User: The target is a ComF family protein from Collinsella.

Target sequence: MWRAVVEAVFETVSPTRCAGCERPGTLICQNCLNKLALIDPKTCCIHCGAPYGALLCTECDGQLGSLSRVLATAAFDDPLPRIIRAYKDAGERRLAKTCAALLLDTASNAEMAARERYGGILSAADALTFVPATAQAFRRRGFDHMEAIARALSELSGRPVIDALVKHGRTDQRRLGRSERLALHSKRYEVVADLCGAHLLLVDDVITTGATMASTAGALCAAGASRVDGLALARVW

Starting binder: MEDEKVTVAEIYELFERKGYMSGLMALMIILQEMGVDKDIDEFTLEELEAFVEENEEAFKEFNERYQANLERNRRR

Structure prediction before any mutation:
């Protein structure tokens, strides 16, 4: 009761502010959207999503594990990191739908503008899935930010979402070397659903090296997915 | 009510006919800027078509900025 009353009063006297620049009036203003380093689906690397990688990708050797295709909305340059941070830190639920709309526009525009490369990435997907938070992180935060985005994308796109993966955390991975972390990372994803030859669209917020997305795609394919494409808001470049 | 609500496929088909690349973000931003307290999935197709026609300049400007953004970033 009291928390709900306080939140209602706060919404009344503290108007919506842009997650990128804090200008009042919108969740993401047109100015910040125009500043995004949008990735052109015709010129990016189809295998890892890197900008300008269609002819010669400097970020991968023509594959990113078991992923068939990778697409991202924009390079990881301001204001996108600020928008993602605002979503994760502030818990602004309306931003989940906004982020989902960005992902849907990204996929739909790529299907229209770069059909030979990205045709079917959304329209032929049997289901959406996402990289889950660890059980430990979920208990600490009270929600899974990628689950919220994926479910909003499901509502917008009409594609079902499946919660196919569980990430098992270990106490302290910082004591391990890089190769040990990579091996441990790949074993952390356990598929809890029968995938029956499904074409999946795997969503995430940020692609850095691609290791997480590649690892989860591998687990999904081993569990019976016929195809896993990747879709993210940001690609580190 | 449920039979009348616009689908995402219908939104993108409408925007494709108009030559617009960004459909949902344009709609969400323009609705917010105009202070319309109506969610995207509360429109019928007819209402959406009317809204887009009534606000054609805003949608064209949004689309032009979106395409210019893509062109600008291809050079990086």
């Amino acid at each position: 009761m009291w928390r709900a009353v306080v939140e209602a009063v706060f919404e009344t006297v503290s108007p919506t502010r842009c997650a990128g620049c804090e200008r009042p009036g919108t969740l993401i203003c047109q100015n910040c959207l125009n500043k995004l380093a949008l990735i052109d689906p015709k010129t990016c690397c189809i295998h890892c999503g890197a900008p300008y990688g269609a002819l010669l990708c400097t970020e991968c050797d023509g594959q990113l594990g078991s992923l068939s295709r990778v697409l991202a909305t924009a390079a990881f340059d301001d204001p996108l990191p600020r928008i993602i941070r605002a979503y994760k830190d502030a818990g602004e639920r309306r931003l989940a739908k906004t982020c989902a709309a960005l992902l849907l526009d990204t996929a739909s525009n790529a299907e229209m503008a770069a059909r030979e490369r990205y045709g079917g990435i959304l329209s032929a997907a049997d289901a959406l899935t996402f990289v889950p938070a660890t059980a430990q992180a979920f208990r600490r935060r009270g929600f899974d930010h990628m689950e919220a985005i994926a479910r909003a994308l499901s509502e917008l796109s009409g594609r079902p979402v499946i919660d196919a993966l569980v990430k098992h955390g270990r106490t302290d991975q910082r004591r391990l070397g890089r190769s040990e972390r990579l091996a441990l990372h790949s074993k952390r994803y356990e598929v809890v659903a029968d995938l029956c030859g499904a074409h999946l669209l795997l969503v995430d917020d940020v692609i850095t090296t691609g290791a997480t997305m590649a690892s989860t795609a591998g687990a999904l394919c081993a569990a019976g997915a016929s195809r896993v494409d990747g879709l993210a808001l940001a690609r580190v470049w | 009510m449920e039979d009348e609500k616009v689908t995402v496929a219908e939104i993108y088909e409408l925007f494709e006919r108009k030559g617009y690349m960004s459909g949902l973000m344009a709609l969400m931003i323009i609705l917010q800027e105009m202070g319309v307290d109506k969610d995207i999935d509360e429109f019928t197709l007819e209402e959406l078509e009317a809204f887009v026609e009534e606000n054609e300049e805003a949608f064209k400007e949004f689309n032009e900025r979106y395409q210019a953004n893509l062109e600008r970033n291809r050079r990086r």

All structures and binding effects here are predictions; none come from measurements.

Would the binder substitutions Arg65→Trp, Leu70→His and Arg72→Glu together be expected to raise or lower binding?

Advisor: Lower it sharply, most likely. In the binder's third helix, Arg65 grazes the target's Gln30 and Asn34, Leu70 packs against its Leu38 and Asp40, and Arg72 hydrogen-bonds to its Asn34 backbone. The variant cannot be placed reliably, so no single substitution can be blamed.

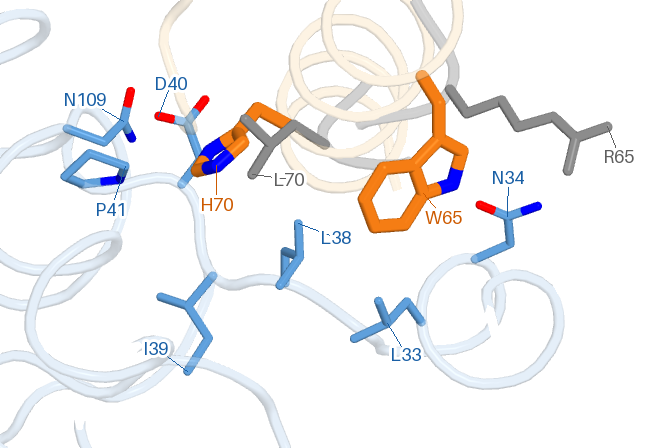
Leu70→His and Arg65→Trp near the target's Asn34, Leu38 and Asp40, with old side chains gray, new ones orange and target residues blue. Here and below, any dashes link polar atoms that lie close in one sampled model; a bond that most other predictions lack is treated as absent in the text.

User: Would Gln32→Glu tighten or loosen the predicted grip?

Advisor: Neither, likely. In the second helix, Gln32 rests on the target's Thr26 and hydrogen-bonds to its Leu27 backbone. The similarly shaped glutamate keeps the packing but loses the bond here. The starting binder remains the working design.

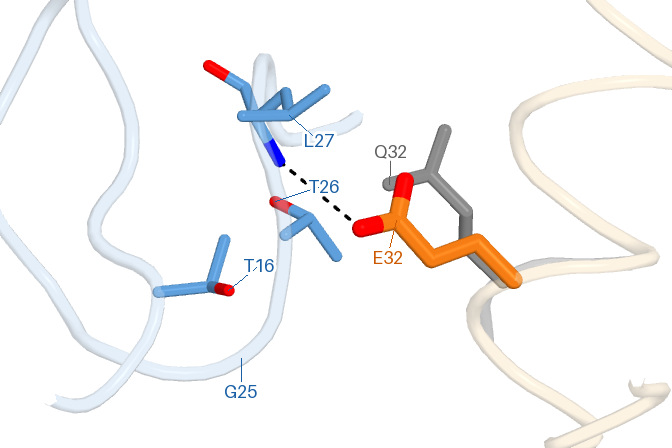
Gln32→Glu beside the target's Thr26 and Leu27.

User: Summarise the binding consequence of Glu16→Ile, Asp39→Gln and Arg74→Tyr.

Advisor: Reduced binding is predicted. Ile16 still touches the target's Met112, but the two loop substitutions remove salt bridges, from position 39 to the target's Lys97 and from 74 to its Asp40. Tyr74's backbone bonds to the target's Tyr52 instead. Losing the charge pairs may explain the drop, though neither is tested separately.

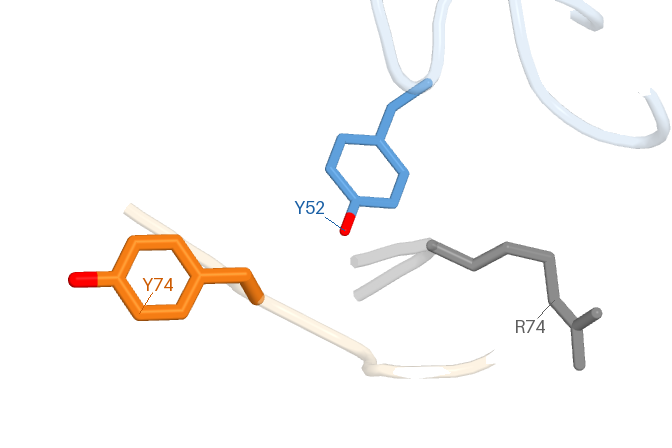
Arg74→Tyr near the target's Tyr52, with the old binder overlaid on the new pose.

User: Should Arg72→Gln alone raise or lower binding?

Advisor: Lower it, the model suggests. Arg72 hydrogen-bonds to the target's Asn34 backbone, whereas the shorter glutamine makes no lasting contact. The binder's Arg65 now leans on that asparagine, apparently without making up for arginine's reach at 72.

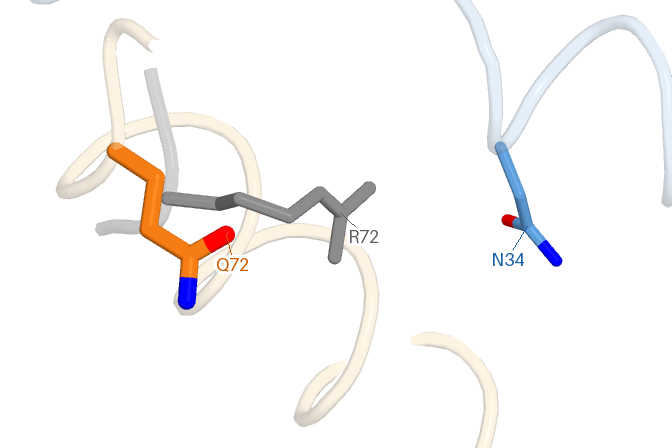
Arg72→Gln beside the target's Asn34.

User: Does Val8→Ser tighten or loosen the grip?

Advisor: Tighten it, by prediction. Val8, in the first helix, packs against the target's Leu104 and Leu156; the smaller, polar serine only brushes those and Ser157. The binder's Asp39 also loses its salt bridge, so the contacts do not explain the gain. Ser8 enters the working design.

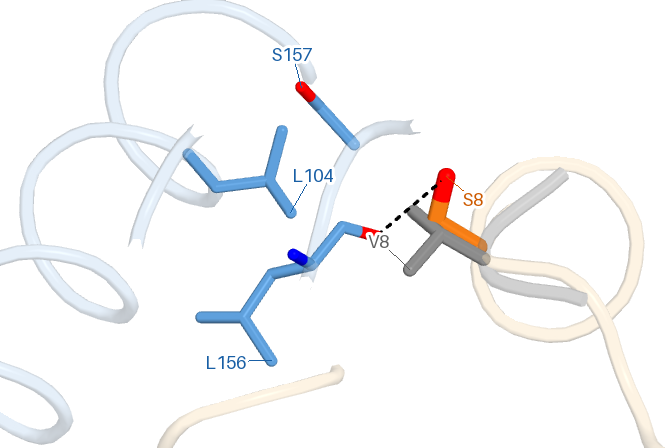
Val8→Ser near the target's Leu104, Leu156 and Ser157.

User: What is the binding consequence of Asn69→Tyr?

Advisor: Greatly reduced binding is expected. Asn69, in the third helix, hydrogen-bonds to the backbone of the target's Asn34 and Leu36 and packs on its Leu38. With tyrosine, no dependable pose emerges. The larger ring may be hard to accommodate in this version of the binder, and Asn69 stays.

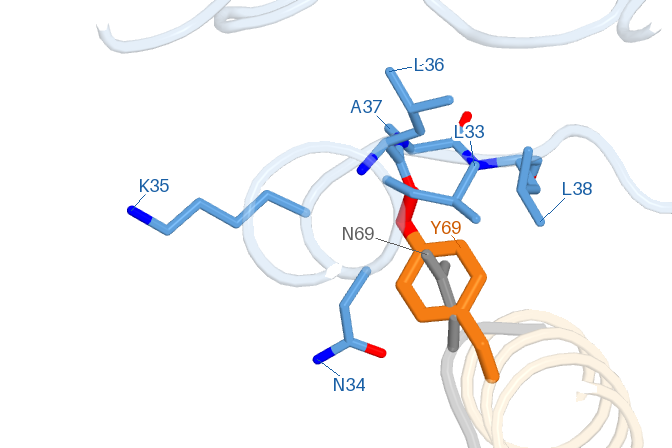
Asn69→Tyr beside the target's Leu33 to Leu38.

User: Would Arg75→Leu raise or lower binding?

Advisor: Neither; predicted binding stays about the same. Near the binder's C-terminus, neither arginine nor leucine holds on to the target, which probably explains the indifference. The working design keeps Arg75.

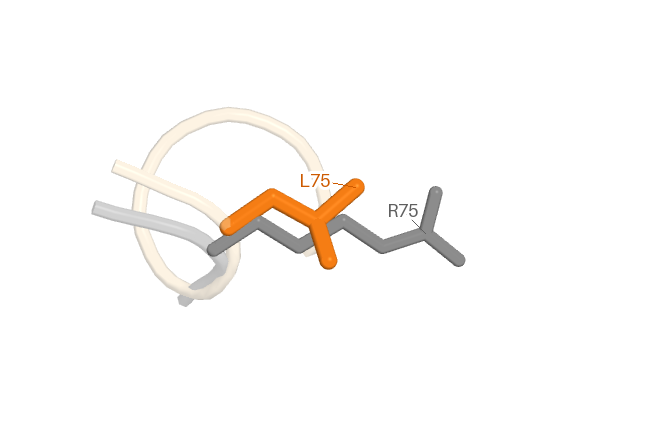
Arg75→Leu, with no target residue close enough to draw.

User: Would Leu24→Met, Glu33→Asp and Leu70→Phe tighten or loosen the grip?

Advisor: Neither, in the prediction. Met24, in the second helix, keeps leucine's packing on the target's Ala101 and Leu104 and the backbone bond to its Asp105, but loses its Leu156. Asp33 gives up a faint touch on the target's Gln30, while Phe70 adds its Ile39 to its Leu38 and Asp40. These conservative changes may be harmless or may cancel; none is kept.

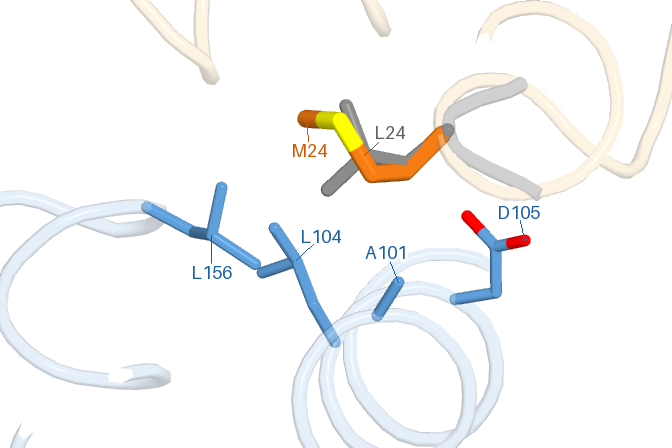
Leu24→Met near the target's Ala101, Leu104, Asp105 and Leu156.

User: Summarise what Met21→Asp does to binding.

Advisor: Reduced binding, as modelled. Met21 lies in the loop before the second helix, its backbone hydrogen-bonded to the target's Asn109. Aspartate scarcely reaches that residue. Since the lost bond involves the main chain, the short, charged side chain may change how the loop sits.

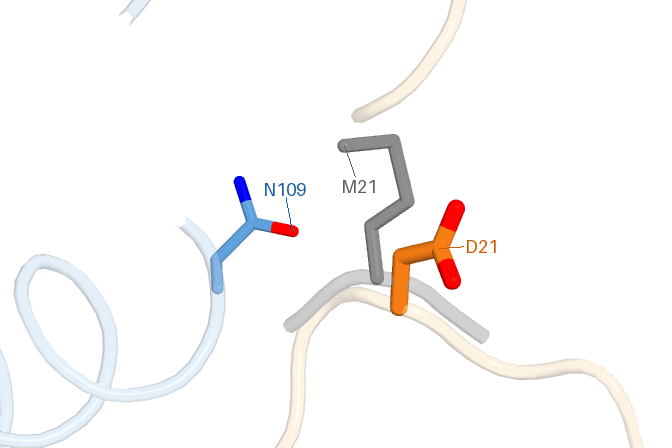
Met21→Asp beside the target's Asn109.

User: Would Met25→Leu, Gln32→Glu and Leu48→Ala raise or lower binding?

Advisor: Neither is expected, and the working design stands. Leu25 keeps methionine's hydrophobic contacts with the target's Leu33, Ala101 and Leu102 and the backbone bond to its Asp105, though it packs less widely. Glu32 stays on the target's Thr26 and this time bonds to its Leu27 backbone. Position 48 is off the interface either way.

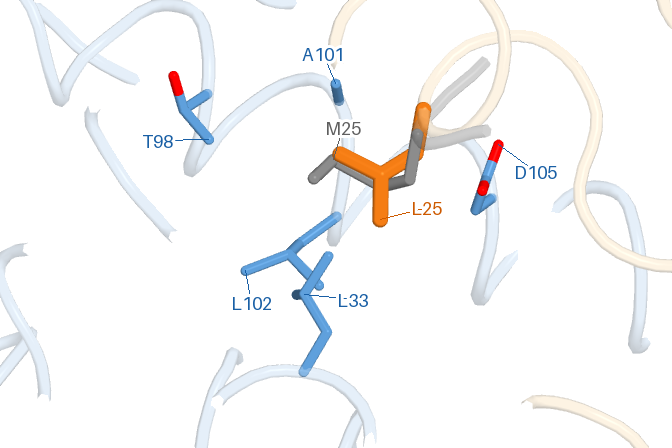
Met25→Leu among the target's Leu33, Thr98, Ala101, Leu102 and Asp105.

User: Do Glu33→Tyr, Leu70→Ile and Asn73→Met tighten or loosen the grip?

Advisor: Loosen it greatly, according to the model. Tyr33 finds no stable partner, and Ile70 keeps the target's Leu38 but loses its Asp40, as the binder's Arg74 also stops packing there. Met73 packs more broadly, yet cannot replace asparagine's hydrogen bond to the target's Leu38 backbone. These losses may add up, but their shares are unknown.

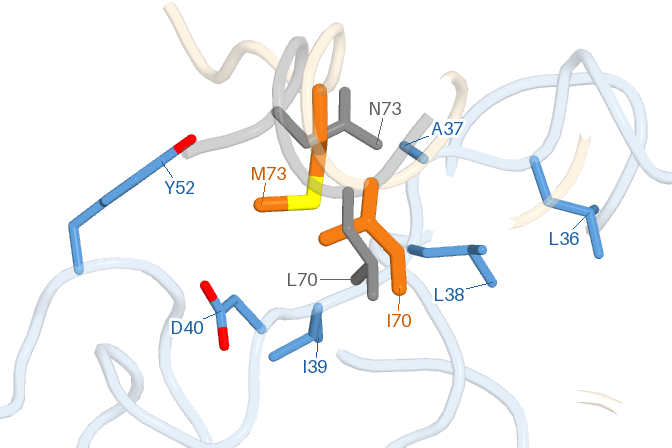
Asn73→Met and Leu70→Ile near the target's Ala37, Leu38, Asp40 and Tyr52.

User: What is the binding consequence of Ala26→Gly, Asn69→Tyr and Arg75→Leu together?

Advisor: Greatly enhanced binding is predicted, and all three join the working design. Tyr69 hydrogen-bonds to the backbone of the target's Leu33 and Leu36 and packs on its Asn34 and Leu38, while Leu75 now lies against its Leu38 and Asp40. Position 26 touches the target neither before nor after. The binder's Ile29 gains the target's Ile28, as Glu16, Met21 and Ser22 lose contacts.

Alone, Tyr69 is predicted to be very harmful and Leu75 neutral, so the benefit seems to depend on the combination. Glycine might let the helices settle differently, but it is never tested alone.

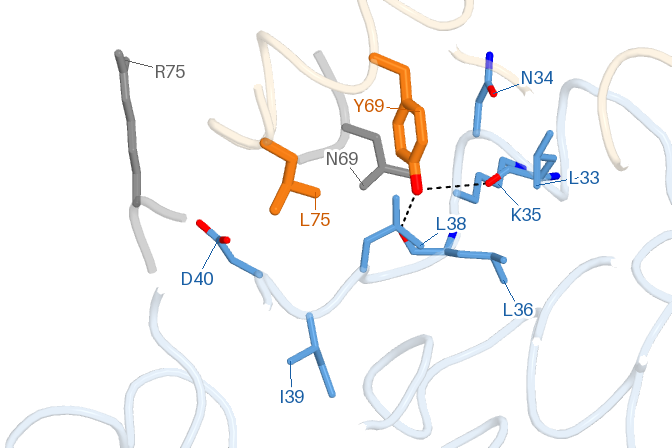
Asn69→Tyr and Arg75→Leu along the target's Leu33, Asn34, Leu36, Leu38 and Asp40.

User: From that design, would Gln32→Leu raise or lower binding?

Advisor: Lower it steeply, the prediction says, leaving no trustworthy pose. Leucine's side chain cannot make glutamine's hydrogen bond to the target's Leu27 backbone. Because glutamate is tolerated earlier even without that bond, polarity or an unbranched shape may matter more than the bond itself.

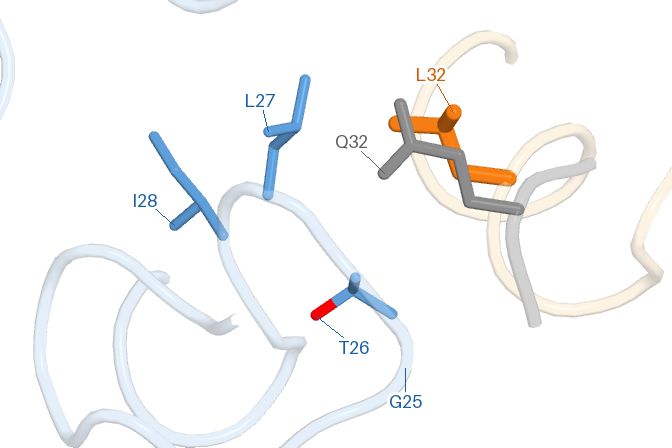
Gln32→Leu beside the target's Gly25 to Ile28.

User: Would Ile40→Trp tighten or loosen the grip?

Advisor: Loosen it considerably, in the model. Ile40, in the loop after the second helix, packs on the target's Leu156. Tryptophan also reaches its Lys97, but the binder shifts: Leu24 stops packing on the target's Leu104 and Asp105, and Met28 leaves its Thr98. The bulky ring probably pushes the second helix out of place.

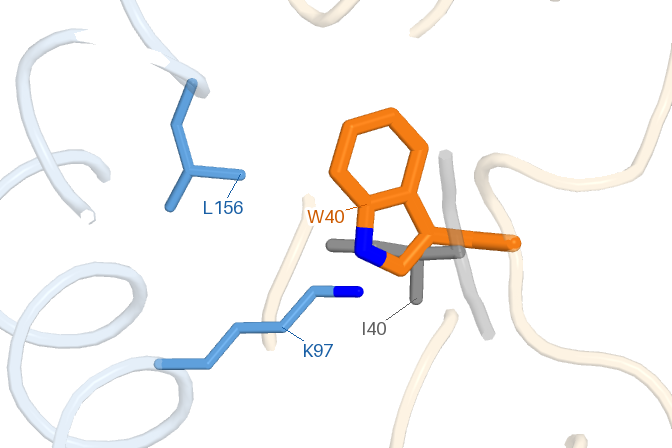
Ile40→Trp near the target's Lys97 and Leu156.

User: Summarise the effect of Ser8→Met, Tyr12→His and Tyr66→Phe.

Advisor: Greatly reduced binding is predicted. Tyr12, in the first helix, packs on the target's Leu104, Asp105 and Ser108, hydrogen-bonding to the backbone there and to the Asp105 side chain. The shorter histidine merely grazes Ser108. Met8 trades a hydrogen bond to the target's Leu156 backbone for packing, and Phe66 leaves its Leu33. Losing Tyr12's network is a plausible cause, though not an isolated one.

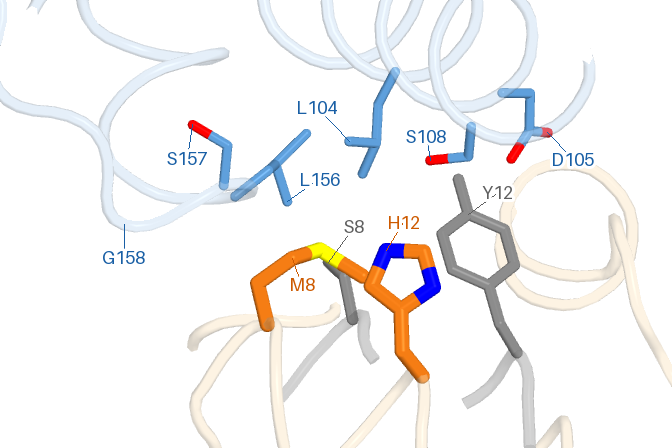
Tyr12→His and Ser8→Met near the target's Leu104, Asp105, Ser108 and Leu156.

User: Would Tyr12→His, Gln32→Glu and Tyr69→Asn raise or lower binding?

Advisor: Lower it a great deal, by prediction. His12 again loses tyrosine's hydrogen bonds, retaining only the target's Ser108. Glu32 preserves glutamine's contacts. Asn69 still bonds to the target's backbone but no longer packs on its Asn34. Given glutamate's earlier tolerance, positions 12 and 69 are the likelier causes.

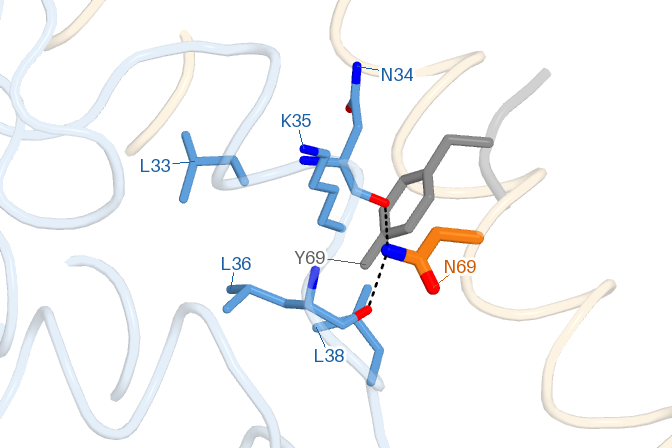
Tyr69→Asn beside the target's Leu33, Asn34, Leu36 and Leu38.

User: Which design comes out best?

Advisor: The working design carrying Val8→Ser, Ala26→Gly, Asn69→Tyr and Arg75→Leu. It is predicted to bind far better than the start, with a confidently modelled interface.

Final binder: MEDEKVTSAEIYELFERKGYMSGLMGLMIILQEMGVDKDIDEFTLEELEAFVEENEEAFKEFNERYQAYLERNRLR

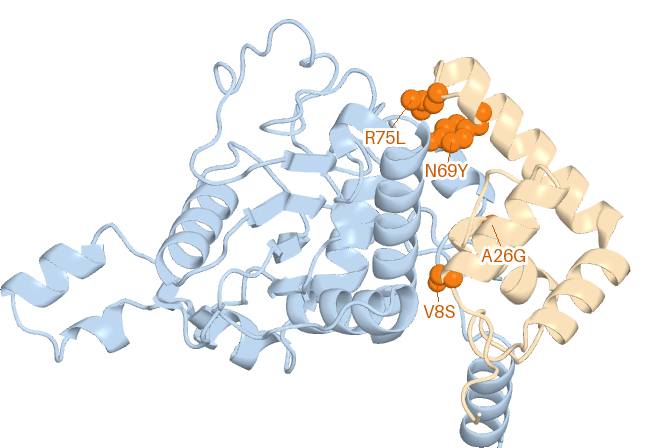
The final complex, target pale blue and binder pale orange, with side chains that differ from the start as orange spheres.

User: What does this target want from a binder?

Advisor: The predictions favor hydrophobic side chains at binder positions 24, 25, 28 and 29, covering the target's Ile28, Leu33 and helix from Lys97 to Asp105. Tyr12 and the binder's backbone at 24 and 25 supply hydrogen bonds to the target's Asp105. Beside its Leu156, small, polar Ser8 and compact Ile40 are favored, while the binder's Asp39 and Asp41 pair with its Lys97. Position 32 suits glutamine or glutamate.

Along the third helix, Phe62 and Tyr66 cover the target's Leu33, and Arg65 bonds to its Gln30 and Asn31. Tyr69 and Leu75 meet its Leu38, but are favored only as a set with Gly26.

The predictions argue against leucine at 32, tryptophan at 40 and Tyr69 alone, and, in earlier designs, aspartate at 21 and glutamine at 72. Histidine at 12 is suspect too, although it appears only alongside other substitutions.